The target was thioredoxin from Aeromonas: MSNIIKATSAEHCKEQMKSGIVILDFYADWCGPCKILSPVLEQISEEYLDKVRVIKVDVDNDELKPLVTAHRVRGIPTLVFLKDGEVVSTVNGITSKQNIIDKFENL

The starting nanobody, numbered sequentially along its chain, was: EVQLQASGGGLVQAGGSLRLSCAASGRTFSHLTMAWFRQAPGKEREFVTAINGRDGTTSYTDSVKGRFTISRDNAKNTVYLEMNSLKPEDTAVYYCATGYILLDFDDITPEDFRYWGQGTQVTVSS

A model of the two together, with the target as the first chain:
């Protein structure tokens, strides 16, 4: 059981990110470092069920381009951390599981 | 967990050439954007060039265009910088950087990269 959502549109993502603790994962299917990060996010989603929601945002999906622009995503992978709809931090590039946990566990 | 080792610096006379290398070790990632920055004494670290591992697209700061060439050997996780027609203004510590894959090469800054090498000194005498 995990709390990972694949965004289908900008509206879908905005609805899912407006409350609680959220990690947006900006990725692409061809991105090697993104593929390494994905199982880490799955582990976190399982370990912190009901504590954090992970939303995967495919930068190649035209319906999601407004999110890429709104968050000024320069490269991938990029993790954006939100609390109740407000961005609290951003991690650019591959990072460790513990660094990800450190960004959200005390929010 | 990515370690970068830059090498190949040295002292050359103006008009000379050098080749810098940056080898990635530890947890290596194919297709990462690799970049060179430089820092002259008393100045901030500035962008020199980058290569996108995905498609090989390159970008160069204007002052090095036509003189510097970036290339990459993905099998060795190594990026090279061929520096020709060197000028005293090119004197700096050269740093390589990586960390993720840039979606575009507009306004590349040091904040775009998570992992950095220790740098290698290039000194161009007049």
């Amino acid at each position: 059981m995990s709390n990972i959502i694949k965004a289908t549109s900008a509206e879908h993502c905005k609805e899912q990110m407006k409350s609680g603790i959220v990690i947006l994962d900006f990725y692409a299917d061809w991105c090697g470092p993104c593929k390494i990060l994905s199982p880490v996010l799955e582990q976190i989603s399982e370990e912190y069920l009901d504590k954090v929601r992970v939303i995967k945002v495919d930068v190649d999906n035209d319906e999601l381009k407004p999110l890429v622009t709104a968050h000024r995503v320069r490269g991938i992978p990029t993790l954006v951390f939100l609390k109740d709809g407000e961005v609290v931090s951003t991690v650019n590039g591959i990072t460790s599981k513990q660094n990800i946990i450190d960004k959200f566990e005390n929010l | 967990e990515v370690q970068l080792q830059a090498s190949g610096g040295g002292l050359v006379q103006a008009g000379g050439s050098l080749r810098l290398s940056c080898a990635a070790s530890g947890r290596t990632f194919s297709h990462l954007t690799m970049a060179w920055f430089r820092q002259a004494p008393g100045k901030e670290r500035e962008f020199v060039t980058a290569i996108n591992g995905r498609d090989g697209t390159t970008s160069y700061t204007d002052s090095v265009k036509g003189r510097f060439t970036i290339s990459r050997d993905n099998a060795k996780n190594t990026v090279y910088l061929e520096m020709n027609s060197l000028k005293p203004e090119d004197t700096a510590v050269y740093y390589c950087a990586t960390g993720y894959i840039l979606l575009d090469f507009d306004d590349i800054t040091p904040e775009d990269f998570r992992y950095w090498g220790q740098g290698t000194q290039v000194t161009v005498s007049s």

All structures and effects described here came from computation, and none was measured at the bench.

The first candidate carried H31D in CDR1, where His31 had no steady contact with the target. The mutation was predicted to strengthen binding greatly, and this design became the baseline. Asp31 hydrogen-bonded to the backbone of target Gly32, while binder Phe29 and Leu32 settled against target Gly32 and Ile94, respectively. A short carboxylate suits an exposed backbone amide, and probably anchored the loop.

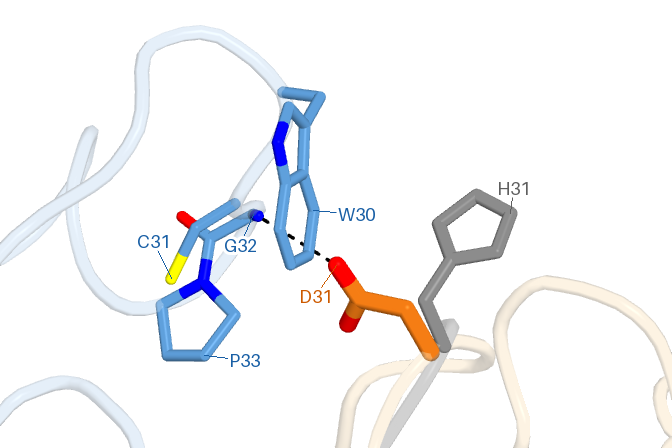
H31D beside target Trp30 to Pro33, with the old side chain gray, the new one orange and target residues blue. Each close-up shows one of several predicted models, with close polar atoms joined by dashes; a bond that most other predictions lack is treated as absent in the text.

Next, I101V shortened a CDR3 residue that lay against target Trp30, Cys31 and Pro33 and shared a backbone hydrogen bond with Ile76. Predicted binding weakened. Valine kept that bond and the Trp30 contact but no longer reached Cys31 or Pro33, suggesting that the lost methyl group had helped fill this hydrophobic patch.

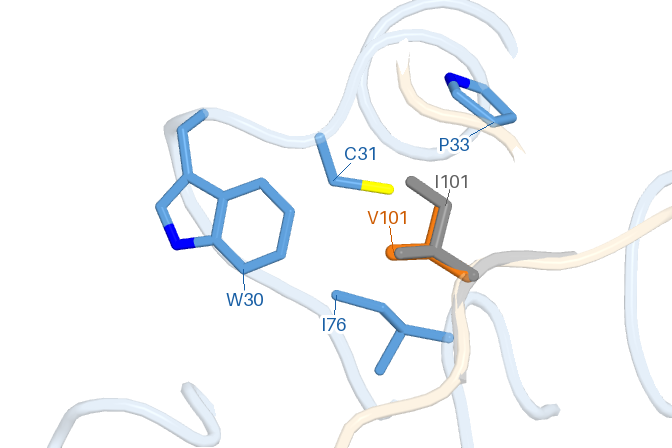
I101V with target Trp30, Cys31, Pro33 and Ile76.

L102F enlarged the neighboring leucine, which rested on target Arg74. This was predicted to be very harmful. Phe102 actually touched more of the target, adding Val59, Val73, Gly75 and a backbone bond with Arg74, but binder Phe29, Leu32 and Tyr115 lost contacts with target Ile94. Accommodating the ring may have pulled that side of the interface away.

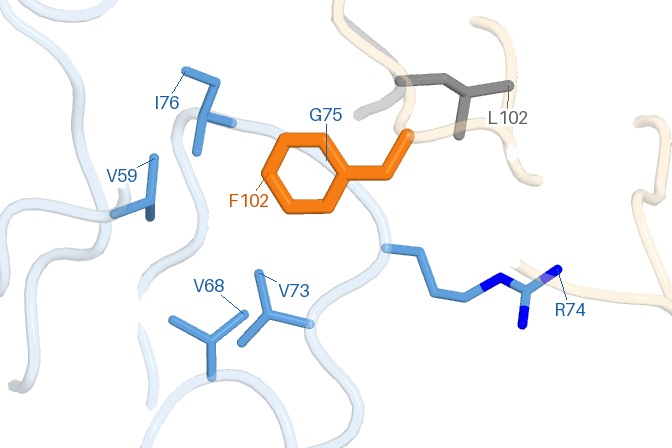
L102F among target Val59, Val68 and Val73 to Ile76.

In CDR3, D104S replaced an aspartate that formed a salt bridge with target Arg74. The mutation was predicted to be harmless, though it was not kept. Serine only grazed Arg74, but binder Asp112, already an ionic partner of that arginine, now also packed against it and may have compensated.

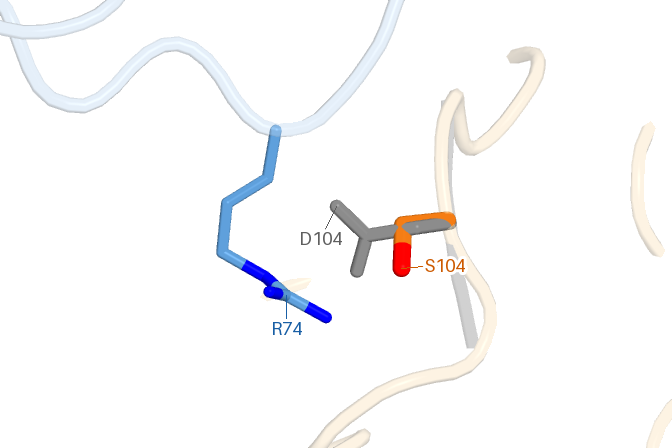
D104S next to target Arg74.

One candidate combined R54H in CDR2 with I101F and D106Q in CDR3. Arg54 had leaned on target Trp30, Ile101 had covered the Trp30 patch, and the Asp106 backbone had bonded to target Arg74. Predicted binding hardly moved, and the baseline stood. His54 and Gln106 preserved the old contacts, while Phe101 packed against target Trp30 and Ile76. New CDR1 contacts around Trp30 perhaps offset losses at target Ile94.

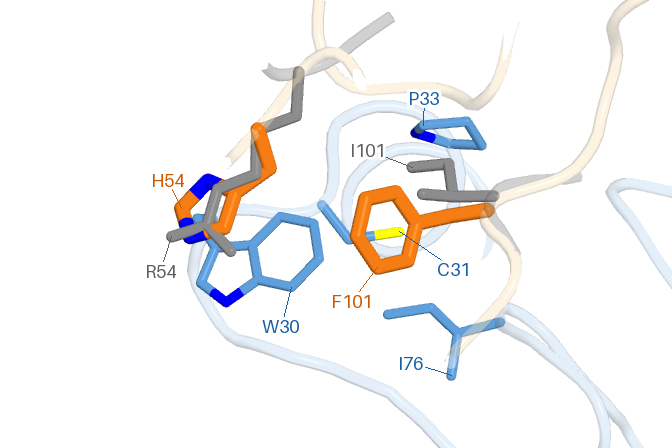
I101F and R54H with target Trp30, Cys31, Pro33 and Ile76.

I101G removed the side chain that covered target Trp30, Cys31 and Pro33. Binding was predicted to weaken sharply. Glycine retained only the backbone bond to target Ile76, and binder Gly99 lost its bond to target Ile94. An uncovered hydrophobic patch and a floppier loop were the likely costs.

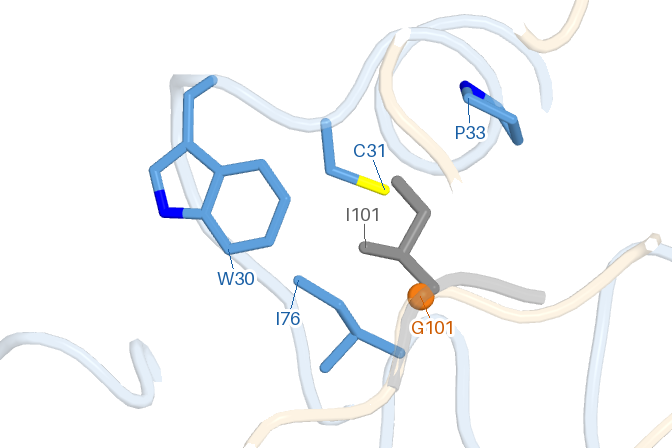
I101G with target Trp30, Cys31, Pro33 and Ile76.

Late in CDR3, R114K exchanged an arginine that hydrogen-bonded to the backbone of target Ile94. The predicted effect was neutral, so the baseline stayed. Lysine made the same bond with the same charge. Binder Tyr100 gained hydrogen bonds as Gly99 and Tyr115 lost theirs, apparently an even trade.

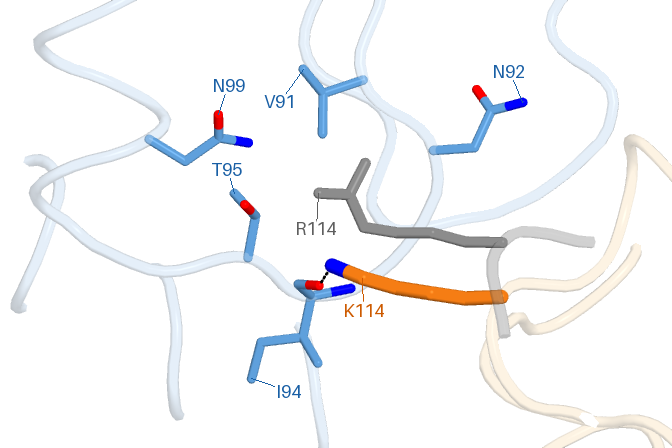
R114K near target Val91, Asn92, Ile94 and Thr95.

I101V then returned alongside E111D and R114Q, all in CDR3. Ile101 had sat on the target's Trp30 patch, Glu111 had brushed target Asn92, and Arg114 had bonded to target Ile94. Together they were predicted to strengthen binding, and all three entered the baseline. Gln114 packed against target Asn92 and bonded to its backbone, Val101 touched target Trp30, Pro33 and Ile76, and Asp111 made no lasting contact. Binder Tyr100 also gained hydrogen bonds. Since I101V alone had been unfavorable, the benefit probably depended on its companions, though neither was tested separately.

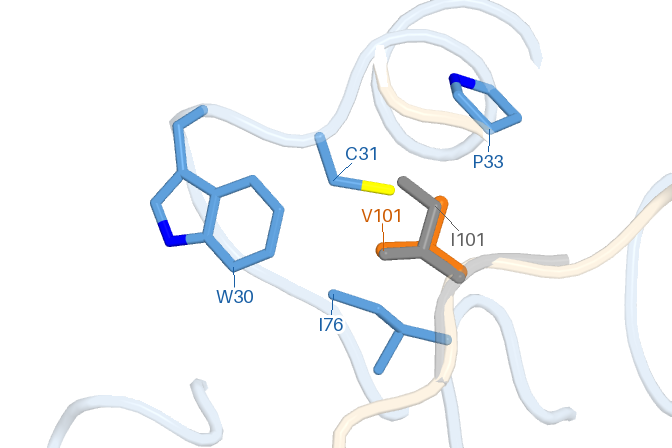
I101V in the combined candidate, with target Trp30, Cys31, Pro33 and Ile76.

Y100L replaced a CDR3 tyrosine that lay across target Arg74 to Ile76, Asn92 and Gly93, hydrogen-bonding to Gly75, Thr78 and Asn92. The change was predicted to be helpful and was carried forward. Leu100 touched only target Gly75, while binder Tyr115 regained its bond to the target's Ile94 backbone. These sparser contacts did not readily explain the gain; perhaps leucine fitted with less strain.

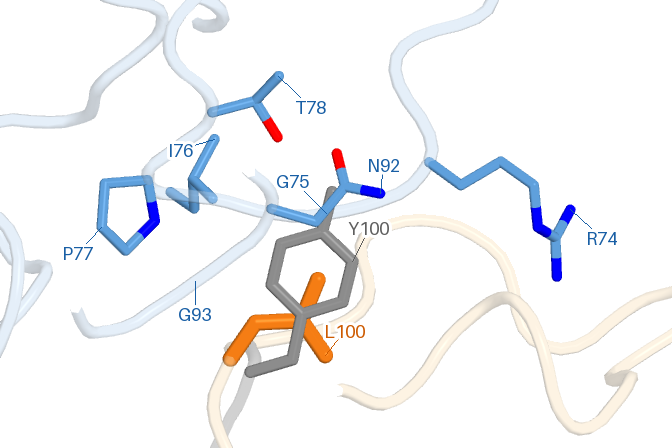
Y100L with target Arg74 to Thr78, Asn92 and Gly93.

On this baseline, D104V altered an aspartate that held target Arg74 through both a salt bridge and a backbone hydrogen bond. It was predicted to weaken binding severely, and the complex could not be modelled reliably. Serine had been tolerated in an earlier baseline, so lost charge alone seemed an incomplete explanation; the branched, nonpolar valine may have disturbed the loop.

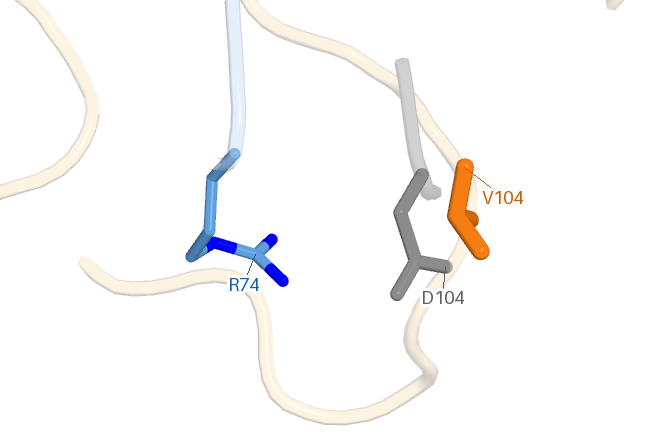
D104V laid onto the baseline's pose, beside target Arg74.

L102D, L103I and D112G changed CDR3 residues that all touched target Arg74. Leu103 also paired with its backbone and contacted target Val59, Gly75 and Ile76, while Asp112 supplied a salt bridge. This set was predicted to be highly harmful, and no trustworthy binding geometry emerged. Disrupted packing and charge pairing around Arg74 were plausible causes, but no single mutation could be blamed.

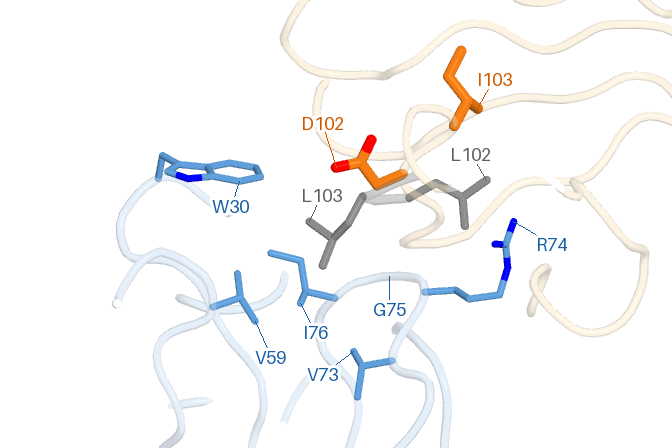
L103I and L102D laid onto the baseline's pose, with target Trp30, Val59 and Val73 to Ile76.

Another CDR3 candidate carried L100I, D106R and Y115R. The original residues had, respectively, touched target Gly75, bonded through the backbone to Arg74, and both packed and hydrogen-bonded at Ile94. Binding was predicted to stay about level, and the set was not adopted. Ile100 reached target Asn92 and Gly93 as well, possibly balancing Arg115, which kept the packing but lost the bond. Arg106 maintained its backbone bond despite the reversed charge.

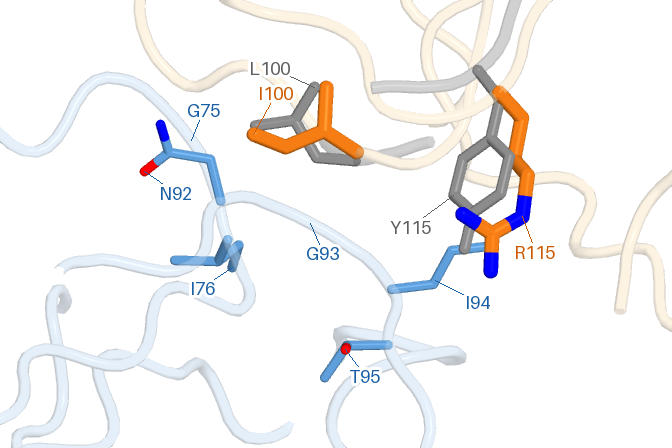
L100I and Y115R with target Gly75, Ile76 and Asn92 to Thr95.

G99N, D106E and Y115F followed in the same loop, where Gly99 paired with the backbone of target Ile94, Asp106 bonded to target Arg74, and Tyr115 also held Ile94. The combination was predicted to weaken binding. Asn99 added contacts with target Gly93 and Ile94, and Glu106 kept the backbone bond, but Phe115 made no stable contact. The missing hydroxyl was a reasonable suspect, although replacing glycine could also have strained the loop.

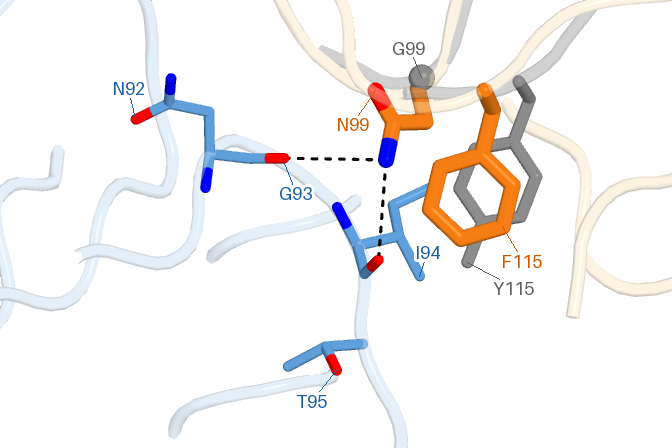
G99N and Y115F along target Asn92 to Thr95.

Back in CDR1, D31Y replaced the aspartate bonded to the backbone of target Gly32. This was predicted to be harmful. Tyrosine rested on Gly32 without that hydrogen bond, which histidine had also lacked, supporting the idea that the site preferred a small acceptor to a ring.

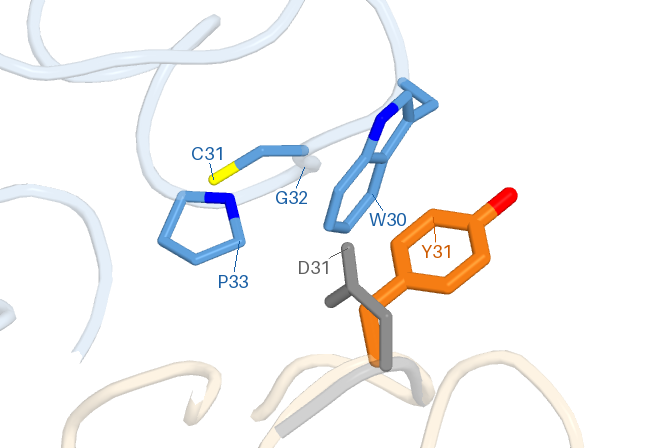
D31Y beside target Trp30 to Pro33.

L32E put a charge at the next CDR1 position, where leucine touched target Ile94. Predicted binding was essentially unchanged, and leucine stayed. Glu32 lay against target Pro33 instead, and binder Phe29 lost much of its packing, which added contacts from binder Leu100 and Val101 may have offset.

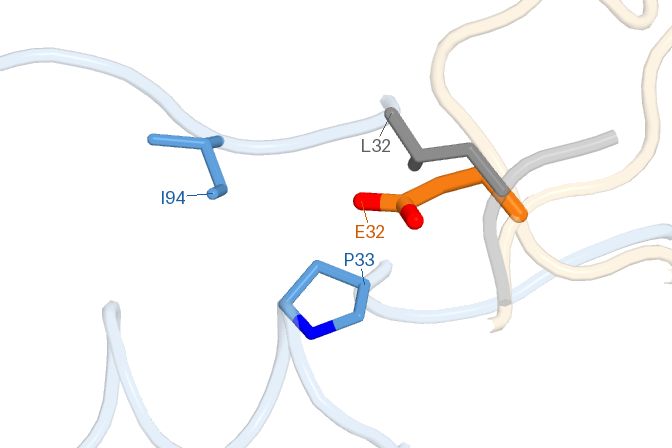
L32E with target Pro33 and Ile94.

D107E lengthened a CDR3 aspartate that only skimmed target Arg74. It was predicted to be harmless but was not retained. Glutamate remained just as peripheral, presumably why the extra length mattered little.

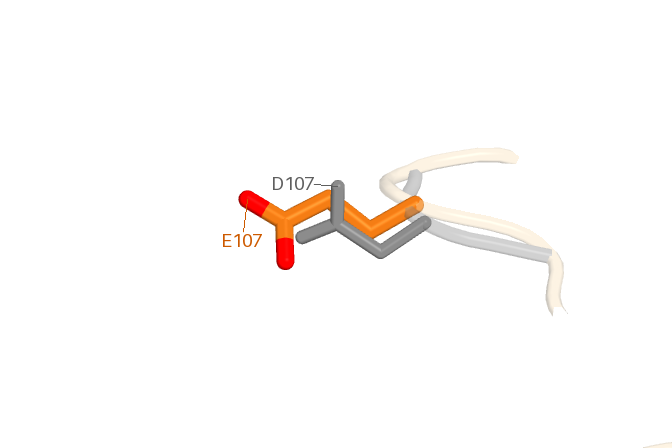
D107E, with no target residue close enough to be drawn.

Y115D replaced the CDR3 tyrosine that lay against target Ile94 and bonded to its backbone. The prediction was for weaker binding. Asp115 found no steady partner, and binder Phe29 and Leu32 also left Ile94, suggesting that tyrosine had helped organize a small hydrophobic cluster there.

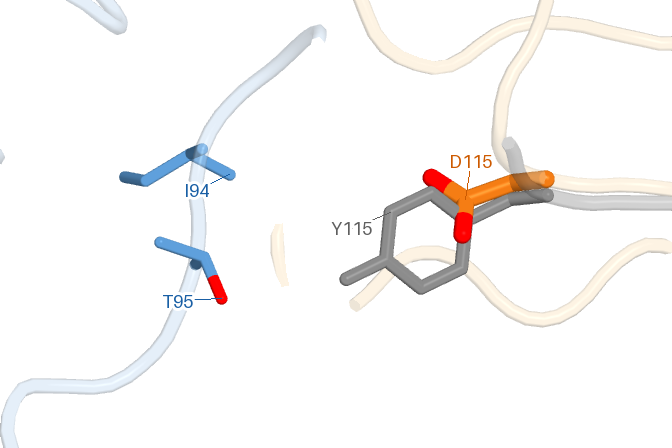
Y115D near target Ile94 and Thr95.

The best design overall carried H31D, Y100L, I101V, E111D and R114Q, and was predicted to bind far more strongly than the starting nanobody: EVQLQASGGGLVQAGGSLRLSCAASGRTFSDLTMAWFRQAPGKEREFVTAINGRDGTTSYTDSVKGRFTISRDNAKNTVYLEMNSLKPEDTAVYYCATGLVLLDFDDITPDDFQYWGQGTQVTVSS

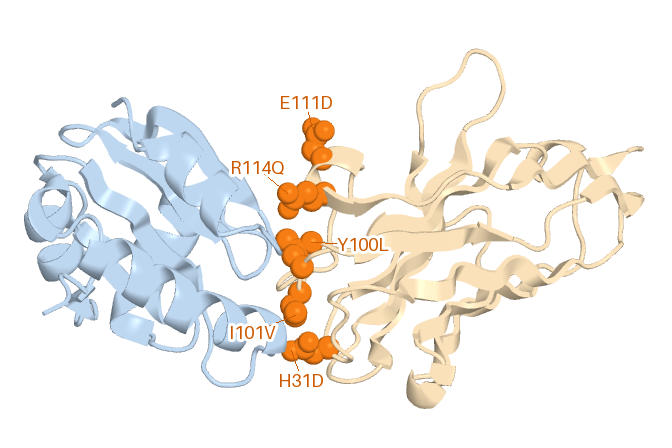
The final complex, with the target pale blue, the binder pale orange and side chains that differ from the start as orange spheres.

For this target, the predictions favored a CDR3 that paired its backbone at positions 99, 101 and 103 with target Ile94, Ile76 and Arg74, supported by a small hydrogen-bond acceptor at CDR1 position 31 facing target Gly32. Binder position 101 needed a hydrophobic side chain over target Trp30, its best size depending on context, and leucine suited position 100 better than tyrosine. Target Arg74 was best surrounded by binder Leu102 and Leu103 with the carboxylates of Asp104 and Asp112. Position 115 seemed to need a side chain that stayed on target Ile94, as tyrosine and arginine did, while Gln114 was favored as part of a combination.

Binder positions 32, 54, 106 and 107 accepted substitutions with little predicted change, although 54 and 106 were varied only in combinations. The predictions argued against aromatic residues at 31, glycine at 101, phenylalanine at 102, valine at 104 and aspartate at 115, and against changing the leucines and the acid at 112 together around target Arg74.